Nanobody variants against Gp47

The target was Gp47, with this sequence: MDKKALLFERLRQRSESSLASGGDGFIFASMLAFDIGLNTRTIRGMLDSAVKNGTLEKKERGAGRAHKYRTIQ

The starting nanobody, numbered sequentially like the target, was: QVQLVESGGGLVQAGGSLRLSCAASGFTFSTNNMHWYRQAPGKEREWVAAILRIGGRTHYADSVKGRFTISRDNAKNTVYLQMNSLKPEDTAVYYCNVELFRGSVVVDDYWGQGTQVTVSS

Structure prediction before any mutation:
């Protein structure tokens, strides 16, 4: 199983659940790192690459805050 | 300065319809996602609908699918929520939300002050 494919499927699932619960769909990289069993730096690297190529969205909140990611639905 | 002003709320009987408007200013309207949320007294805020910057795609919470329609008019910088077949459970303050993008990154988000919708049985 491709870890990258699993990461994006898990993100999609969590984004949908966040919206259903009144959230904004953005999910912390640390939560996804826990799900996948990889360190957060590795997860952010994969997610940031997808953001750069326009296949994911990212939310930044002020200096020093953790980054959050959402699938484009 | 970003401003979102909701209007069109009011009192309506169950089964009726309302159209909410959210007039936007202070940003490039067509390049941002617009959302509707609602919050009933004593309950957590609930996401209702979205209209996305890419392709104008729309998404809805399951509780409103088939009854509510989100749309926007870029010439008027206004997003709408057409609410049909209203139920008492739809009673809430409805909020408009914008996500401001730089590329694929939301750099800020803003909220309107809300408009009250009350559905009587």
């Amino acid at each position: 199983m491709d870890k990258k494919a699993l990461l994006f499927e898990r993100l999609r699932q969590r984004s949908e659940s966040s919206l259903a619960s009144g959230g904004d769909g953005f999910i912390f990289a640390s939560m996804l790192a826990f799900d996948i069993g990889l360190n957060t730096r590795t997860i952010r690297g994969m997610l940031d690459s997808a953001v750069k190529n326009g296949t994911l969205e990212k939310k930044e909140r002020g200096a020093g805050r953790a980054h959050k990611y959402r699938t484009i639905q | 300065q970003v401003q979102l002003v909701e209007s069109g709320g009011g009192l309506v009987q169950a089964g009726g319809s309302l159209r909410l408007s959210c007039a936007a200013s202070g940003f490039t309207f067509s390049t941002n996602n617009m959302h509707w949320y609602r919050q009933a007294p004593g309950k957590e805020r609930e996401w209702v609908a979205a209209i996305l910057r890419i392709g104008g795609r729309t998404h809805y919470a399951d509780s409103v699918k088939g009854r509510f329609t989100i749309s926007r008019d870029n010439a008027k910088n206004t997003v709408y929520l057409q609410m049909n077949s209203l139920k008492p459970e739809d009673t809430a303050v409805y909020y408009c939300n914008v996500e401001l993008f730089r590329g694929s990154v939301v750099v800020d988000d803003y909220w309107g002050q809300g408009t009250q919708v009350t559905v009587s049985s």

All structures and binding changes here were computed by a model that predicts and rates each variant's interface, and none were measured.

The first variant, Leu52→Tyr in the nanobody's CDR2, ranked worse than the start. The leucine had only grazed the target's Gln73, and with tyrosine the model could not place the nanobody reliably, so there were no new contacts to explain the drop.

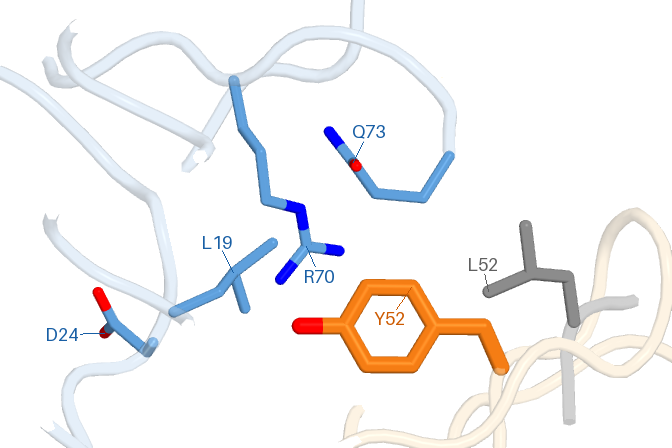
Leu52→Tyr near the target's Leu19, Asp24, Arg70 and Gln73, with the old side chain gray, the new one orange and target residues blue. Each close-up shows one of several predicted models, with close polar atoms joined by dashes; only those that persist from model to model count as bonds in the text.

Thr31→Ala in CDR1 lowered predicted affinity. The threonine had made no consistent contact with Gp47, yet the variant's binding mode was uncertain. The contacts gave no reason why.

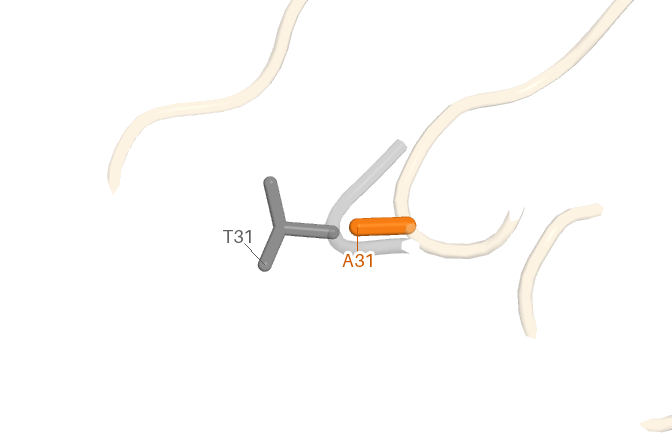
Thr31→Ala, with no target residue close enough to draw.

The CDR3 combination Phe101→His/Ser104→Gly/Val106→Ile also ranked worse, without a dependable pose. Phe101 had rested on the target's Glu57, Ser104 on its Val51, and Val106 on its Phe26 and Lys59. Ser104 and Val106 had also made backbone hydrogen bonds to the target strand carrying Lys58. A flexible glycine or a larger isoleucine might have disturbed that pairing, but no swap could be blamed individually.

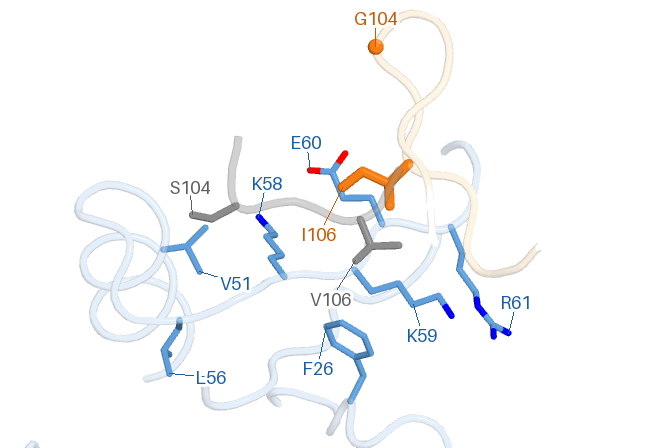
Val106→Ile and Ser104→Gly laid onto the earlier pose, near the target's Phe26, Val51, Lys58, Lys59 and Glu60.

With Arg53→His in CDR2, predicted affinity decreased and the pose became unreliable. The arginine had formed a salt bridge with the target's Glu57. Histidine is shorter and mostly neutral, so it probably could not replace that pairing.

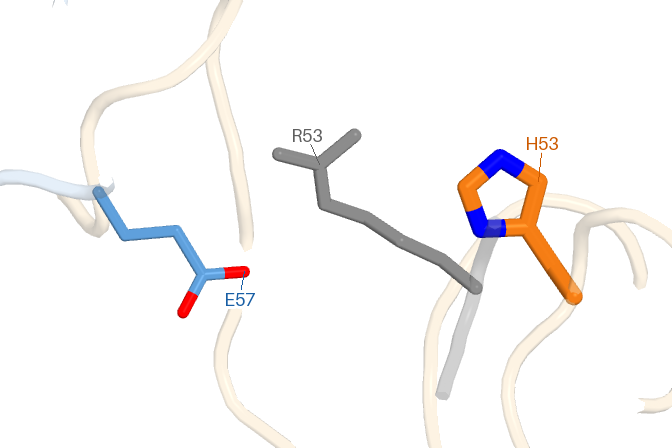
Arg53→His beside the target's Glu57.

Ser104→Asn in CDR3 ranked better and became the working design. Like serine, asparagine paired backbone to backbone with the target's Lys58. It also hydrogen-bonded to the backbone of the target's Val51, which serine had merely lain against. The longer amide side chain apparently reached a polar partner that the hydroxyl had missed.

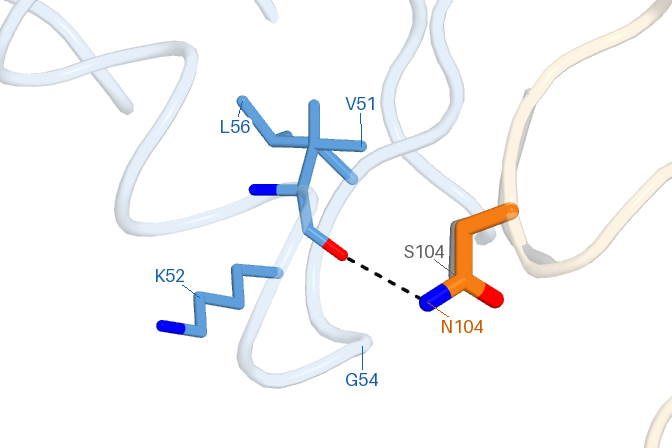
Ser104→Asn among the target's Val51, Lys52, Gly54 and Leu56.

Leu52→Tyr/Gly55→Arg/Phe101→Leu increased predicted affinity, and all three swaps were carried forward. Where Leu52 had only brushed the target's Ile72, Tyr52 lay against its Leu19, Arg70 and Gln73. Gly55 had lacked a regular partner, whereas Arg55 hydrogen-bonded to the backbone of the target's Ile72 and met its Gln73 through packing and a backbone bond. In CDR3, Leu101 touched the target's Glu57 more lightly than phenylalanine had.

Elsewhere, the nanobody's Arg57 gained a salt bridge to the target's Glu16 and a hydrogen bond to its Gln73, while contact with the target's Leu19 passed from the nanobody's Trp47 to His59. A firmer CDR2 hold on the end of the target chain plausibly drove the gain, though the credit could not be divided. Tyr52 alone had ranked worse in the starting design, so its effect seemed to depend on the other swaps.

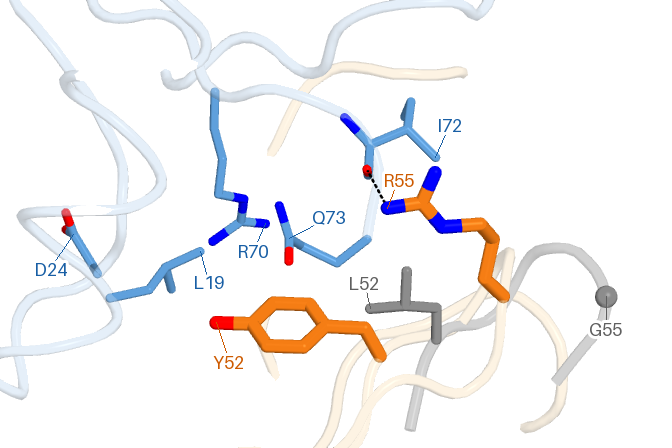
Leu52→Tyr and Gly55→Arg near the target's Leu19, Arg70, Ile72 and Gln73.

Gly56→Asn/Arg57→Gln/Val105→Ile ranked far worse than that working design, and the model found no convincing arrangement. In CDR2, Gly56 had skimmed the target's Gln73, and Arg57 had bonded to both Gln73 and Glu16. In CDR3, Val105 had sat against the target's Lys58 and Glu60. Losing the arginine's charge or the glycine's backbone freedom could have hurt, but these effects were not separated.

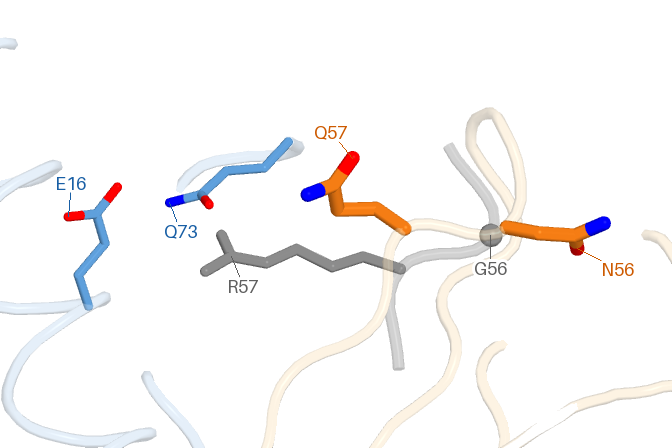
Arg57→Gln and Gly56→Asn near the target's Glu16 and Gln73.

Predicted affinity fell sharply with Asn33→Glu/Tyr52→Leu/Arg55→Val, which had no trustworthy pose. Asn33 in CDR1 had hydrogen-bonded to the target's Glu57, so a glutamate there risked repulsion. The other swaps removed the tyrosine ring and the long arginine side chain from around the target's Gln73. Any of the three might have contributed.

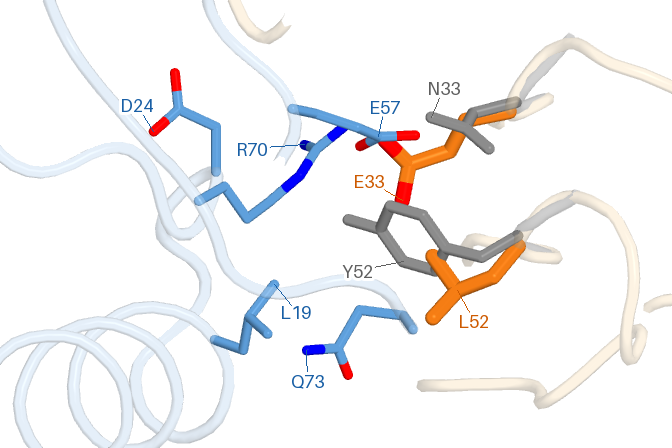
Tyr52→Leu and Asn33→Glu laid onto the earlier pose, near the target's Leu19, Glu57, Arg70 and Gln73.

Val106→Asn in CDR3 ranked much worse. Asparagine kept the backbone bond to the target's Lys58 and the contact with its Lys59, but lost valine's packing on Phe26 and backbone bond to Glu60. A polar amide was probably a poor match for the aromatic ring, and valine's preference for an extended backbone may also have mattered.

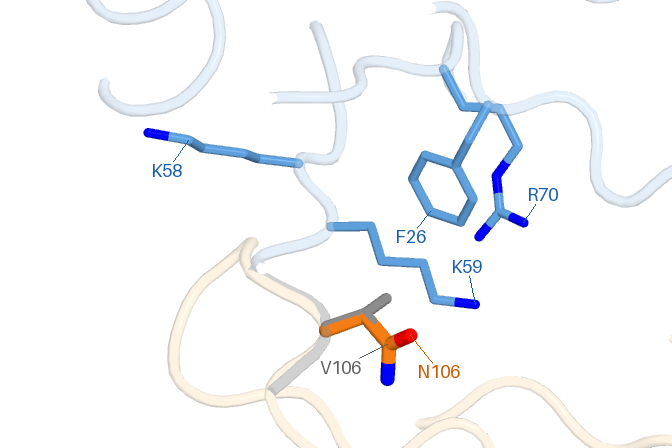
Val106→Asn near the target's Phe26, Lys58, Lys59 and Arg70.

A large decrease in predicted affinity followed Glu99→Ser in CDR3. The glutamate had formed a salt bridge with the target's Arg70 while sitting near the like-charged Glu57, and serine made no lasting contact at all. The salt bridge evidently outweighed any nearby repulsion.

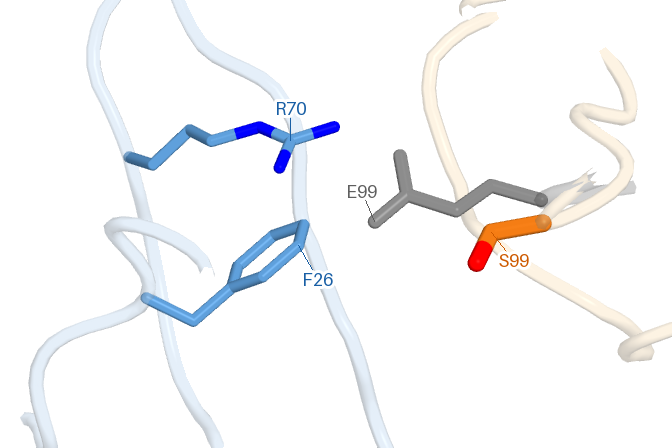
Glu99→Ser near the target's Phe26 and Arg70.

Leu101→Arg/Asn104→Val ranked far worse and left the binding mode unresolved. Leu101 had made only slight contact with the target's Glu57, and offering that acid a positive partner did not rescue this pair. Valine could not make asparagine's side-chain hydrogen bond to the backbone of the target's Val51, which was one possible cause.

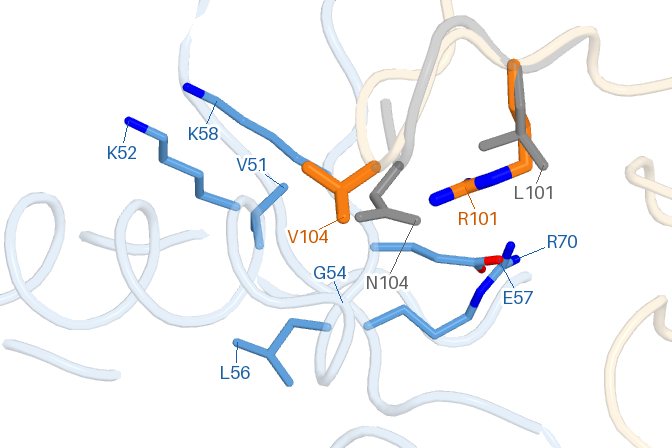
Asn104→Val and Leu101→Arg laid onto the earlier pose, near the target's Val51, Glu57, Lys58 and Arg70.

For Val105→Trp, predicted affinity went down. Tryptophan lay against the target's Lys58 and Glu60 as valine had, but the nanobody's neighbouring Val106 lost its backbone bond to Glu60. The bulky ring gained no new partner and may have nudged the paired backbones out of position.

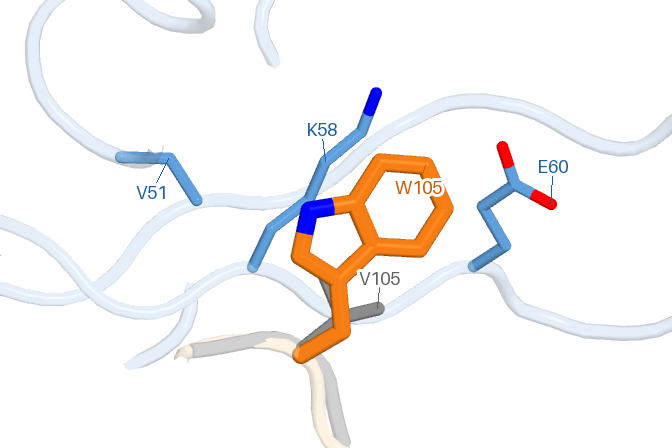
Val105→Trp near the target's Val51, Lys58 and Glu60.

Leu100→Phe in CDR3 ranked better and joined the working design. Neither residue touched the target consistently, so the contacts did not explain the gain. An effect on the loop's own shape was possible.

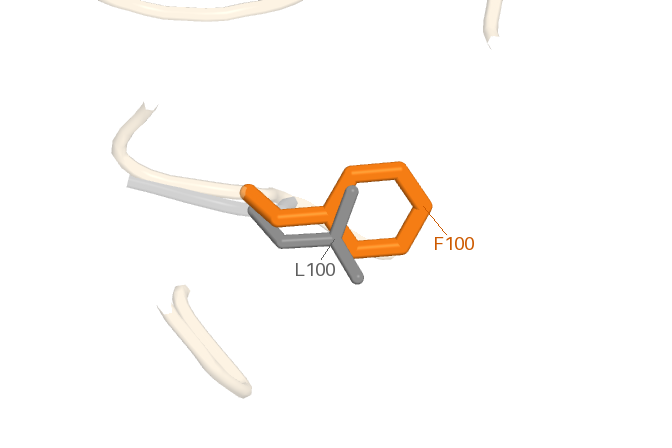
Leu100→Phe, with no target residue close enough to draw.

Phe29→Val/Tyr52→Leu greatly reduced predicted affinity, and the nanobody could not be placed with confidence. Phe29 in CDR1 had had no stable target contact, though such a residue often supports its loop. Tyr52 had rested on the target's Arg70 and Gln73. Either loss could have been responsible.

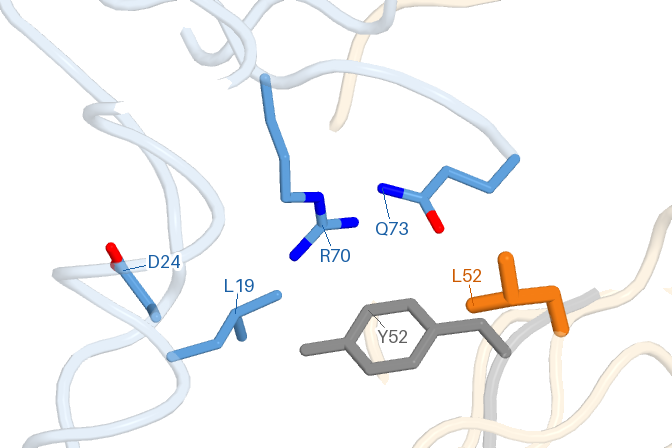
Tyr52→Leu near the target's Leu19, Asp24, Arg70 and Gln73.

With Thr31→Ala/Val105→Ile, predicted affinity increased, and both swaps were kept. Position 31 stayed clear of the target. Ile105 packed against the target's Lys58, whereas valine had touched both Lys58 and Glu60. Isoleucine might have suited the lysine's hydrocarbon stem, but the contacts showed no clear gain. Both swaps had earlier appeared in variants that ranked worse, another sign that context mattered.

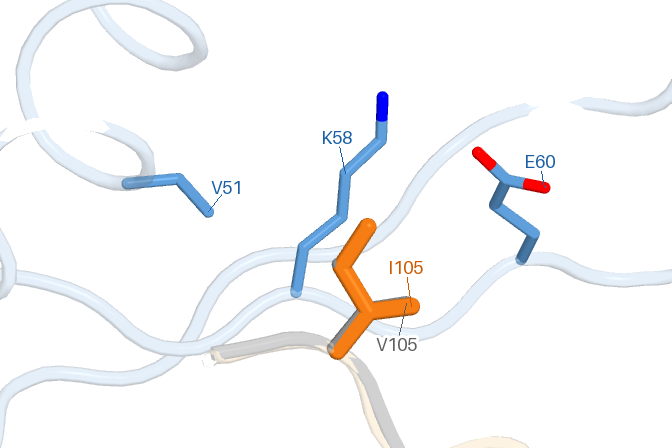
Val105→Ile near the target's Val51, Lys58 and Glu60.

Tyr52→His/His59→Met/Asn104→Gln ranked far below the new working design, with no reliable pose. It shrank the ring that had lain on the target's Arg70 and Gln73. It also replaced CDR2's His59, which had touched the target's Leu19 and hydrogen-bonded to its Gln73, and lengthened the amide that had reached the target's Val51 backbone. The swaps looked modest, but hydrogen bonds need precise geometry, and the damage could have come from any of them.

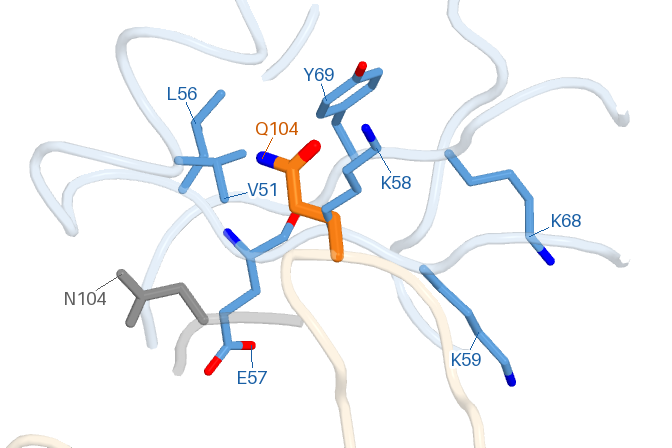
Asn104→Gln laid onto the earlier pose, near the target's Val51, Leu56, Glu57 and Lys58.

Glu99→Pro/Asn104→Asp/Ile105→Pro caused a steep drop in predicted affinity and gave no credible pose. It removed the acid paired with the target's Arg70, the amide bonded to its Val51 backbone, and the isoleucine resting on its Lys58. Aspartate cannot normally donate a side-chain hydrogen bond, and two prolines could have distorted CDR3, so there were several likely causes.

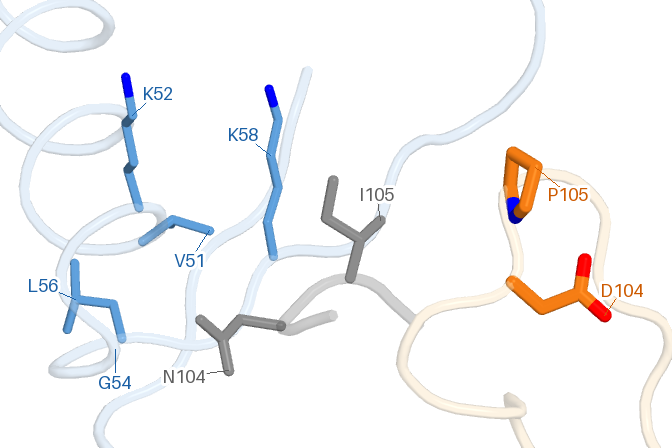
Asn104→Asp and Ile105→Pro laid onto the earlier pose, near the target's Val51, Lys52 and Lys58.

Tyr52→Leu by itself ranked far worse, and the pose again became uncertain. This isolated the tyrosine and showed that the working design depended on it in the predictions. Its broad ring probably covered the target's Arg70 and Gln73 in a way leucine could not, although it had not helped the starting design.

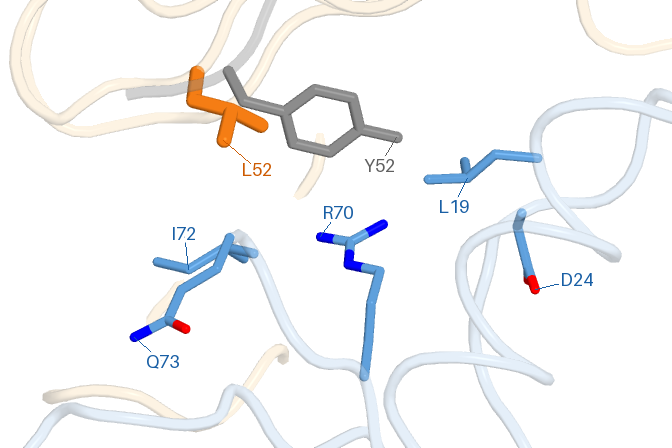
Tyr52→Leu near the target's Leu19, Arg70, Ile72 and Gln73.

Predicted affinity decreased heavily with Arg57→Thr/His59→Glu/Ile105→Gln, and the model settled on no clear binding mode. Arg57 and His59 had both engaged the target's Gln73, His59 had also touched its Leu19, and Ile105 had lain on its Lys58. Making CDR2 more negative and position 105 polar might each have cost something, but neither was tested alone.

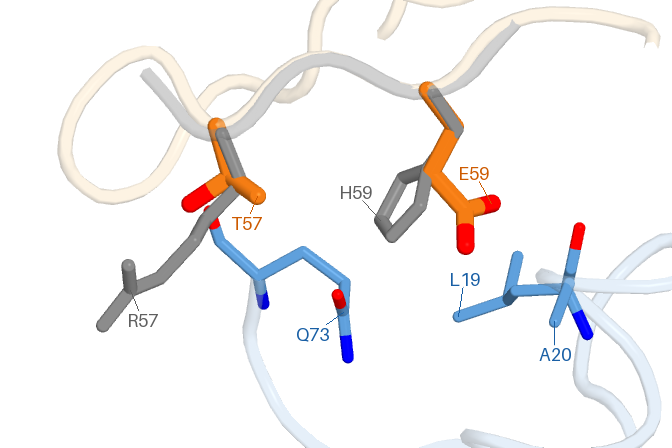
His59→Glu and Arg57→Thr laid onto the earlier pose, near the target's Leu19, Ala20 and Gln73.

The best design overall carried Thr31→Ala/Leu52→Tyr/Gly55→Arg/Leu100→Phe/Phe101→Leu/Ser104→Asn/Val105→Ile. It ranked far better than the start, and its predicted interface was moderately confident.

Its sequence was: QVQLVESGGGLVQAGGSLRLSCAASGFTFSANNMHWYRQAPGKEREWVAAIYRIRGRTHYADSVKGRFTISRDNAKNTVYLQMNSLKPEDTAVYYCNVEFLRGNIVVDDYWGQGTQVTVSS

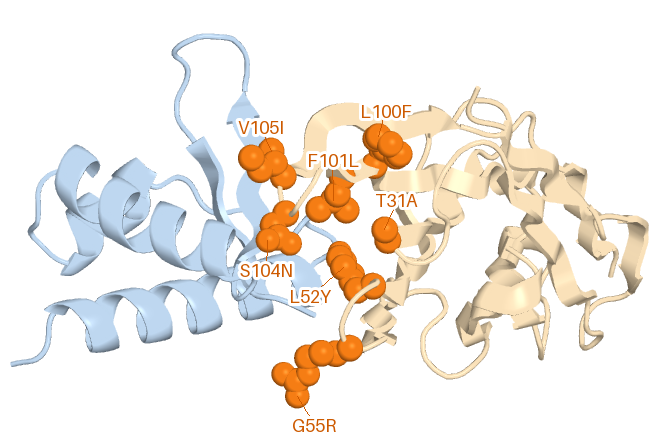
The whole final complex, with Gp47 pale blue, the nanobody pale orange and the side chains that differ from the start as orange spheres.

Taken together, the predictions favored a nanobody that held Gp47 in two places. CDR3 paired its backbone with the target's Lys58, using a short hydrogen-bond donor, Asn104, for the target's Val51 backbone and a small hydrophobic residue, Val106, for its Phe26 and Lys59. A medium-sized aliphatic side chain suited position 105. CDR2 gathered around the target's Ile72 and Gln73 with Ile54, Arg55, Arg57 and His59, and in that setting aromatic Tyr52 was strongly preferred to leucine. Two salt bridges completed the pattern, from the nanobody's Arg53 to the target's Glu57 and from its Glu99 to the target's Arg70.

The predictions argued against removing either of those charges, putting a polar amide at 106 or tryptophan at 105, and returning to leucine at 52 once the surrounding CDR2 contacts had formed. Prolines in CDR3 and added acids looked unfavorable too, though only as parts of combinations. Phe100 was favored without touching the target, so residues just outside the interface also deserved attention.